Substitutions in a nanobody modelled against a HAD family phosphatase

The target is a HAD family phosphatase from Bacteroidota.

Target sequence: MQPVKNIIFDLGGVILNLDFAAAEKAFHEIGFEDFKDVFAGGHVTSFIKDYEVGIIDDDQFVKEIRNLTKQQNDDQLAIAAWNAMLVDFPKERVAFIKTLKKKYRLFLFSNTNAIHLRSFRKTFSETFEREIFDELFEKAYYSHEIKLRKPAKEAFDFVVKDAGLDASETLFIDDMLVNVEGAREAGLQAVQVTPGKSMLDLGL

Starting nanobody, numbered sequentially like the target: EVQLQASGGGLVQAGGSLRLSCAASRSVFSGFVTGWYRQAPGKQRELVASIDGDGTTNYPDSVKGRFAISRDNAENTVYLQMNSLKPEDTAVYYCNTAGVANMEFWGQGTQVTVSS

Co-folded model of the target and the binder:
Amino acid sequence: MQPVKNIIFDLGGVILNLDFAAAEKAFHEIGFEDFKDVFAGGHVTSFIKDYEVGIIDDDQFVKEIRNLTKQQNDDQLAIAAWNAMLVDFPKERVAFIKTLKKKYRLFLFSNTNAIHLRSFRKTFSETFEREIFDELFEKAYYSHEIKLRKPAKEAFDFVVKDAGLDASETLFIDDMLVNVEGAREAGLQAVQVTPGKSMLDLGL
Amino acid sequence: EVQLQASGGGLVQAGGSLRLSCAASRSVFSGFVTGWYRQAPGKQRELVASIDGDGTTNYPDSVKGRFAISRDNAENTVYLQMNSLKPEDTAVYYCNTAGVANMEFWGQGTQVTVSS
Repeated sequence: MQPVKNIIFDLGGVILNLDFAAAEKAFHEIGFEDFKDVFAGGHVTSFIKDYEVGIIDDDQFVKEIRNLTKQQNDDQLAIAAWNAMLVDFPKERVAFIKTLKKKYRLFLFSNTNAIHLRSFRKTFSETFEREIFDELFEKAYYSHEIKLRKPAKEAFDFVVKDAGLDASETLFIDDMLVNVEGAREAGLQAVQVTPGKSMLDLGL
Repeated sequence: EVQLQASGGGLVQAGGSLRLSCAASRSVFSGFVTGWYRQAPGKQRELVASIDGDGTTNYPDSVKGRFAISRDNAENTVYLQMNSLKPEDTAVYYCNTAGVANMEFWGQGTQVTVSS
């Protein structure tokens, strides 16, 4: 096992708190009664996957969300429901990342989208007076911008190559075991933040 | 909520075979990475097979050549064919599929016990 020199963080469930029940409630309130179908497969899931890799733009994504609601044609209500899963950045996680910066090269790799990116960047700046989220890292990689998503091996290969890293000396941290395994397939060290634990519990 | 149901476990003698099934309540396997994982007592859950949206499979060295994952999208089912079973393969086996928006779905486990 090579000593770790670089860390790549996931965002959601590792740094940023998510609340899927809040999203379910928000979609219900704008008239979408079968919210779980949005995330469970089929054509509906397909447009979200496409949005996460930048195949479709914001206008097309919002249109698809409004089509699900059938009772509401207001773009801002659809955007608000979509953003409802994004909660907050616990201060202790951000402080911990800042301490790691003294010892490791730090990176972010997140499966996300343009609407969420704008929202959580704003939340971070408001929470940590004038701080810029992306400046926590040497570079942040977002799936919709690089057009590749976890757990694909090719996505990890791209990030490692673009950042100039040695995969065997790089630790990937994610709460989803499928993504942890994708990183291992690409030759990275990887660890899961399991339910009930945080990145602070990893012994870094 | 999407439900995954793993079945097909049981007791088998070393050298034997089992076929596990993971049935979904709706179409969740097409286009996503689906995996079989196992957890022996006192150990962490570990990957034993995965299949991606393109049908590309992956296996750890401990099971490579003995286990085969396959997917039937028309039946919303993923299978794990387990051949040449060893006592070390004794564990609870789980299926998982990743969704979008940071969601994932786990099945209930099925016990596989391999006697020597």

Every structure and binding outcome here comes from computation rather than experiment.

The first variant changes binder Phe32 to Tyr in CDR1, and the predicted binding call is essentially no change. Phenylalanine rests against target Thr45 and Lys49. Tyrosine keeps Thr45, loses Lys49 and uses its hydroxyl to hydrogen-bond to the backbone of target Phe39. The exchange appears to be even, and the starting design remains the parent sequence.

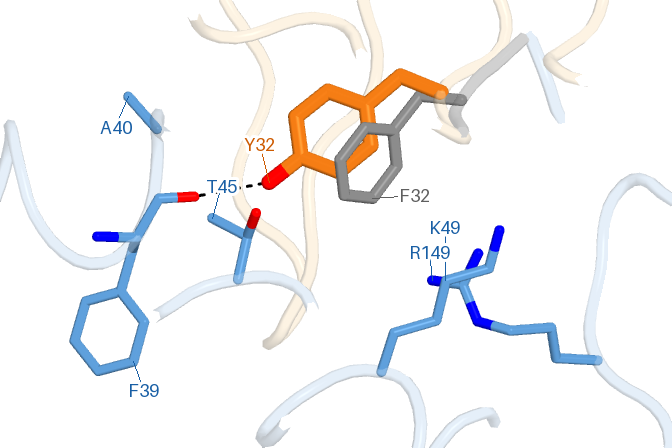
Phe32 to Tyr near target Phe39, Thr45 and Lys49, with the old side chain gray, the new one orange and target residues blue. Each close-up shows one of several predicted models, with close polar atoms joined by dashes; some don't hold up in repeat predictions, and the text doesn't count them.

For Ser30 to Gln and Phe32 to Leu in CDR1, with Asn58 to Arg in CDR2, the predicted call is better. Neither residue at binder position 30 makes steady target contact. Leu32 lies against target Thr45 and Ala40, giving up Lys49. Arg58 replaces a hydrogen bond to target Glu185 with a salt bridge, and binder Ala98 gains contact with target Val178. No substitution can be credited alone, and all three enter the parent sequence.

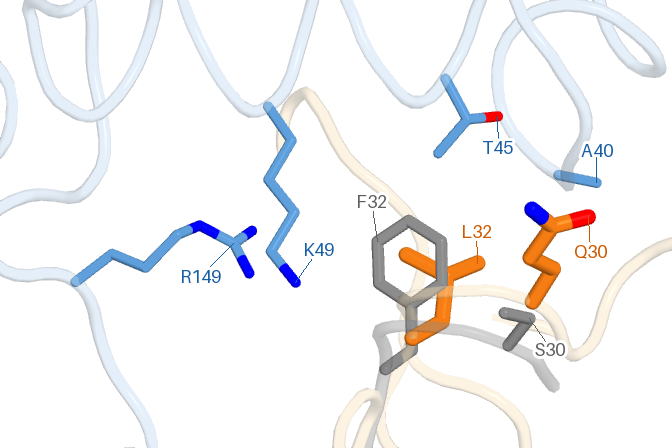
Phe32 to Leu and Ser30 to Gln, with target Ala40, Thr45 and Lys49.

Carrying Gly99 to Asp in CDR3, the binder is predicted to be severely impaired relative to the parent sequence. Glycine only grazes target Phe39 and Arg149, and the aspartate variant cannot be placed reliably. Although an acid might seem suited to a nearby arginine, the loop may need glycine's small size or backbone freedom. Gly99 stays.

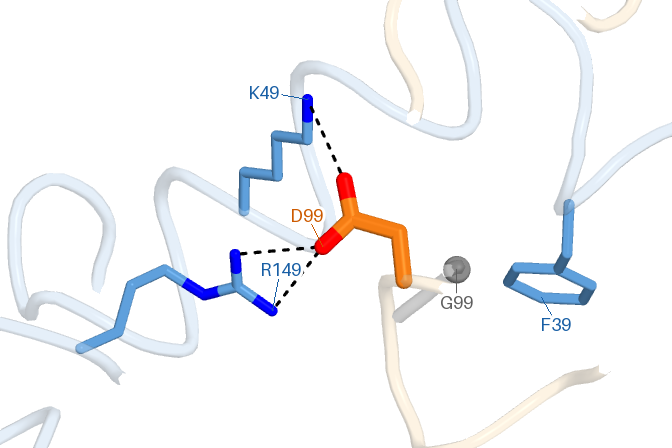
Gly99 to Asp, with target Phe39, Lys49 and Arg149.

Swap Val100 to Thr in CDR3 and the nanobody ends up a weaker predicted binder. Valine nestles against target Phe39, Ile48 and Lys49, while threonine loses Phe39. The two side chains have nearly the same shape, so the likely cost is putting a hydroxyl where a methyl meets a nonpolar surface. Valine is retained.

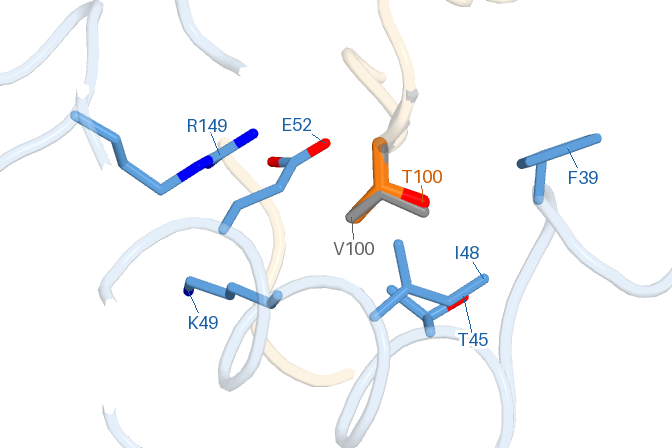
Val100 to Thr, with target Phe39, Ile48 and Lys49.

The Val100 to His variant's predicted binding falls far below that of the parent sequence. Histidine keeps target Ile48 and Lys49 and trades packing against Phe39 for a hydrogen bond between backbones. The binder shifts, and its Arg26, Gly31 and Arg58 lose contacts with target Asp37, Lys49 and Glu185, respectively. The larger, polar ring probably fits poorly, and it is not kept.

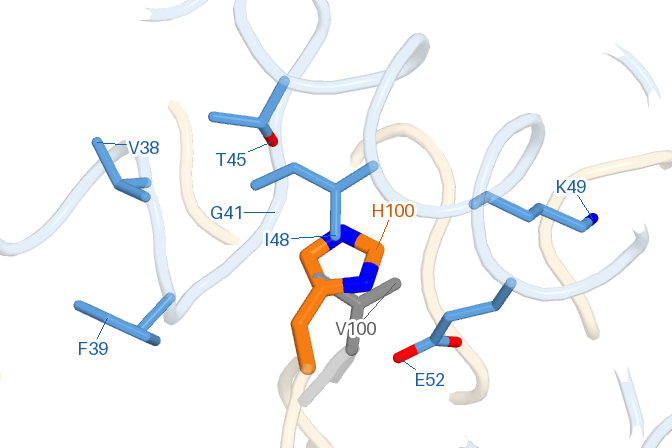
Val100 to His, with target Phe39, Ile48 and Lys49.

Arg58 to Ser in CDR2, with Gly99 to Gln and Glu104 to Thr in CDR3, is a large predicted loss for binding. In the parent sequence, Arg58 pairs with target Glu185 and Glu104 touches target Met176, but the variant has no dependable placement to compare. Replacing Gly99 is a plausible cause, given the aspartate result, though the other substitutions may contribute. All are dropped.

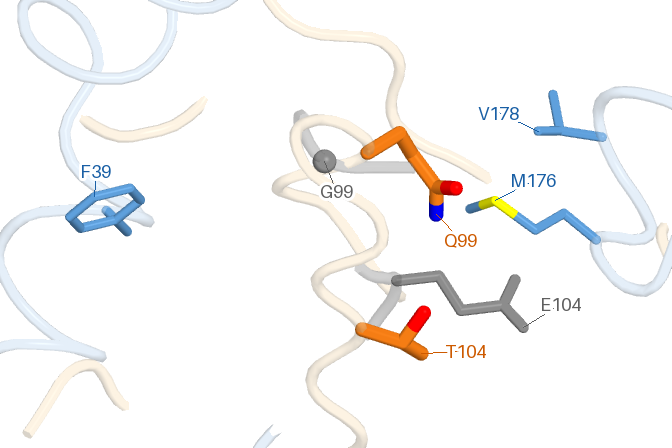
Gly99 to Gln and Glu104 to Thr, with target Phe39, Met176 and Val178.

The predicted binding call for Phe105 to Trp in CDR3 is a gain. Both rings lie against target Ala40, so the contacts alone do not explain the result. The broader indole may cover this small nonpolar side chain more fully. Trp105 joins the parent sequence.

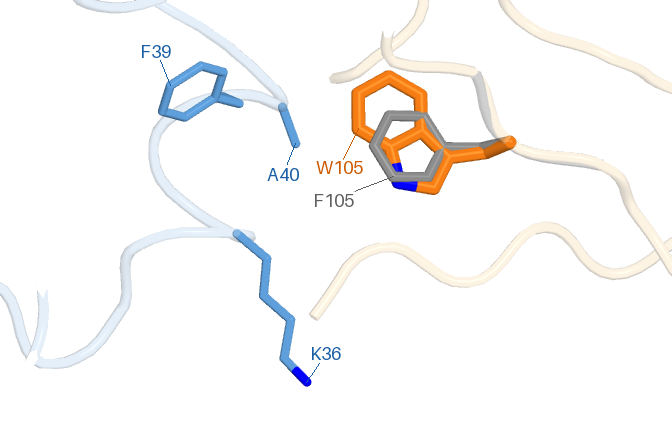
Phe105 to Trp, with target Lys36, Phe39 and Ala40.

For Arg26 to His in CDR1, the predicted call is no appreciable difference. Arginine forms a salt bridge with target Asp37, which the shorter, mostly neutral histidine scarcely reaches. That charge pair apparently contributes little, perhaps because water competes for both partners. The parent sequence keeps Arg26.

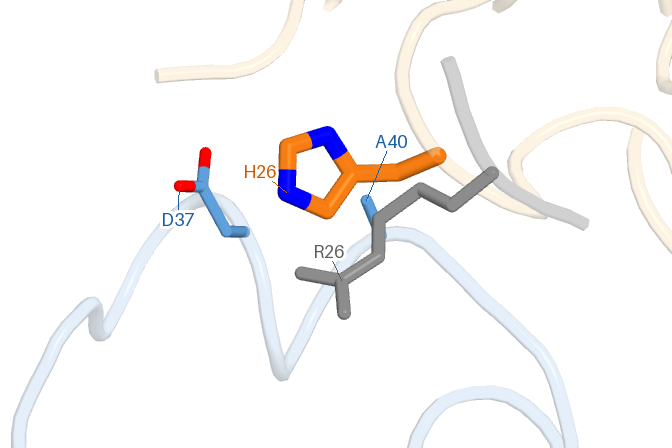
Arg26 to His, with target Asp37 and Ala40.

Carrying Asn96 to Phe at the base of CDR3, the binder is greatly impaired in predicted binding. Asparagine just brushes target Val178, whereas phenylalanine presses against it, and binder Asn102 gains a hydrogen bond to target Asp175. However, binder Glu1 and Gly99 lose backbone hydrogen bonds to target Asp37 and Arg149, and binder Ala101 leaves target Trp82. The bulky ring may disturb how the loop sits. Asn96 stays.

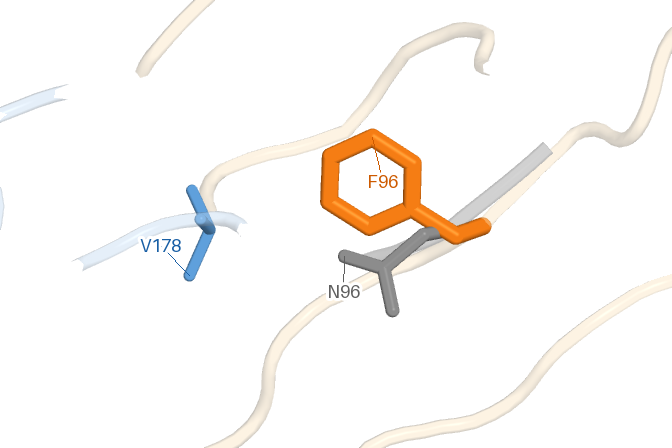
Asn96 to Phe, with target Val178.

Swap in Ala98 to Tyr, Val100 to Asn and Trp105 to Val, all in CDR3, and the nanobody becomes a much weaker predicted binder. Tyr98 keeps target Val178, adds Met176 and hydrogen-bonds to Asn179. Asn100 exchanges packing against target Phe39 for a backbone hydrogen bond, and Val105 hardly reaches target Ala40. Contacts also rearrange elsewhere, with binder Arg45 leaving target Leu177. Lost nonpolar packing may outweigh the additions, but the effects cannot be separated. None is kept.

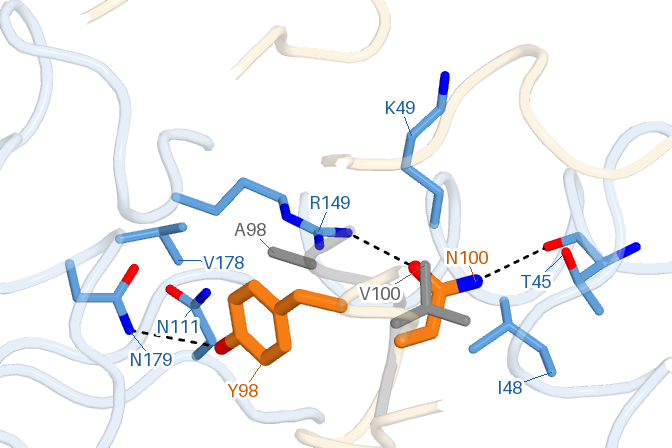
Val100 to Asn and Ala98 to Tyr, with target Ile48, Lys49, Val178 and Asn179.

With Gly31 to Thr in CDR1, plus Ala98 to Val and Val100 to Leu in CDR3, the variant is predicted to underperform the parent sequence by a wide margin. Thr31 preserves the backbone hydrogen bond to target Lys49, and Val98 adds target Met176. Leu100, like histidine and asparagine, meets target Phe39 through the backbone instead of packing against it. Binder Leu32, Gly99 and Ala101 lose target Thr45, Arg149 and Trp82, respectively. The added bulk may crowd the loops, even where it is nonpolar. The parent sequence stands.

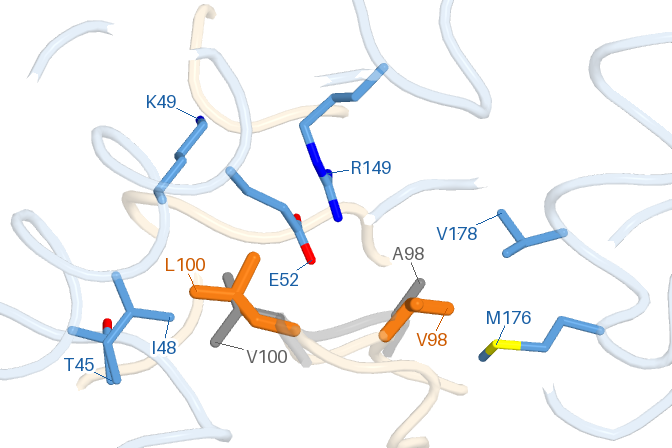
Val100 to Leu and Ala98 to Val, with target Ile48, Lys49, Met176 and Val178.

Val33 to Thr in CDR1, with Ala101 to Leu and Asn102 to Ser in CDR3, is a predicted loss for binding. Thr33 keeps target Val178 but loses Pro151. Leu101 adds target Ile48 and Met85 to its Trp82 contact, yet gives up a backbone hydrogen bond to Glu52. Ser102 loses target Leu18 and only skims Phe20 and Met176, while binder Gly99 loses its bond to target Arg149. The extra leucine contacts seem insufficient to compensate, and the set is discarded.

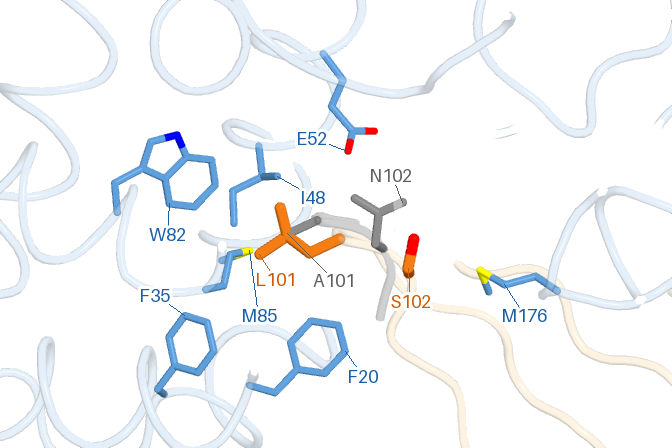
Ala101 to Leu and Asn102 to Ser, with target Phe20, Ile48, Glu52, Trp82 and Met85.

The predicted binding call for Arg58 to Asn, which restores the starting CDR2 residue, is about no change. The salt bridge to target Glu185 gives way to a faint contact, and binder Glu1 and Met103 lose contacts with target Asp37 and Phe35. This suggests that the earlier triple substitution owed its gain more to CDR1 than to the arginine, although the background now includes Trp105. Arg58 remains.

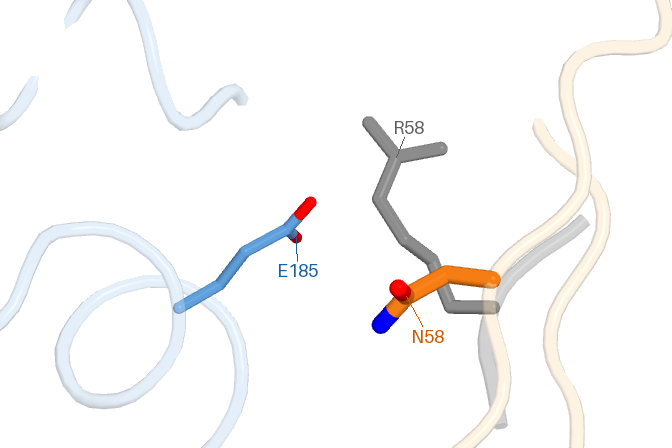
Arg58 to Asn, with target Glu185.

For Arg58 to Tyr in CDR2, with Val100 to Gln and Glu104 to Leu in CDR3, the predicted call is far worse. These positions ordinarily meet target Glu185, the Phe39 patch and Met176, but the variant's position on the target is too uncertain to read new contacts. Gln100 is a reasonable suspect, given the other results there, though it is not tested alone. Nothing is carried forward.

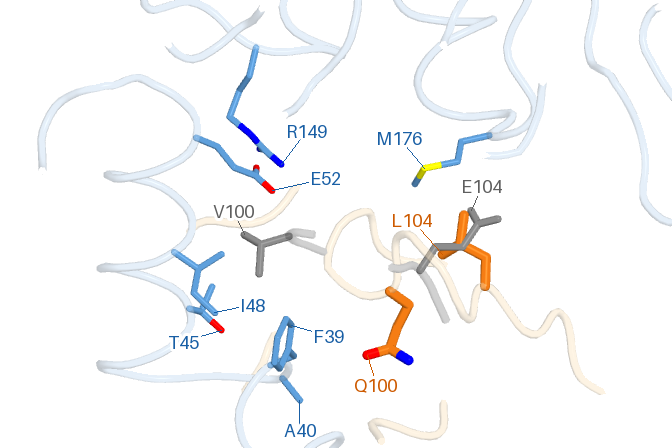
Val100 to Gln and Glu104 to Leu, laid onto the parent's pose, with target Phe39, Ile48 and Met176.

Carrying Val100 to Ser, the binder is impaired in predicted binding relative to the parent sequence. Serine touches only target Ile48, losing Phe39 and Lys49. A small polar side chain probably leaves the site underfilled, so valine stays.

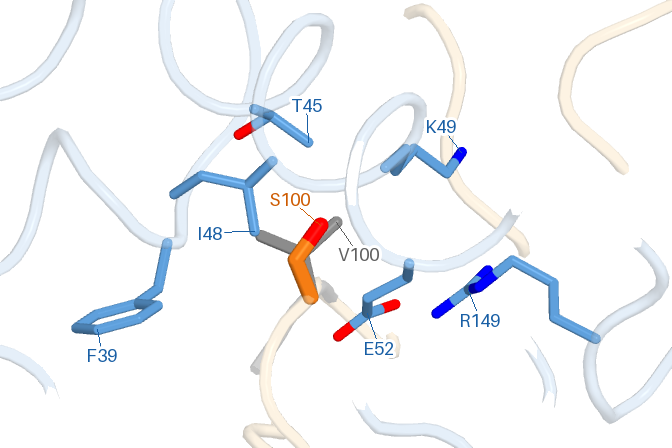
Val100 to Ser, with target Phe39, Ile48 and Lys49.

The best design carries Ser30 to Gln, Phe32 to Leu, Asn58 to Arg and Phe105 to Trp. It is predicted to bind far better than the start, with a confidently modelled interface.

Final sequence: EVQLQASGGGLVQAGGSLRLSCAASRSVFQGLVTGWYRQAPGKQRELVASIDGDGTTRYPDSVKGRFAISRDNAENTVYLQMNSLKPEDTAVYYCNTAGVANMEWWGQGTQVTVSS

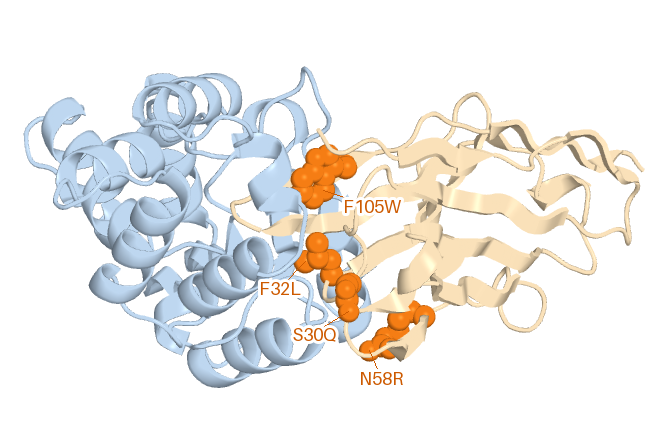
The whole final complex, with the target pale blue, the binder pale orange and side chains that differ from the start as orange spheres.

Against this target, the predictions favor a closely fitted CDR3. Binder position 100 does best with compact, nonpolar valine against target Phe39, Ile48 and Lys49. Position 99 favors glycine, whose backbone bonds to target Arg149, and position 105 prefers tryptophan to phenylalanine over target Ala40. Leucine at binder position 32, against target Thr45, belongs to a favorable combination.

Other contacts support the modelled interface without having been tested singly. Binder Ala101 meets target Glu52 and Trp82, binder Asn102 and Met103 meet target Phe20, and binder Val33 and Ala98 meet target Val178. Framework Tyr37, Arg45 and Trp106 of the binder gather around target Leu177.

The salt bridges from binder positions 26 and 58 each appear dispensable. The predictions argue against polar or larger residues at binder position 100, replacing Gly99, and a bulky ring at position 96, since a new local contact can come at the expense of the fit elsewhere.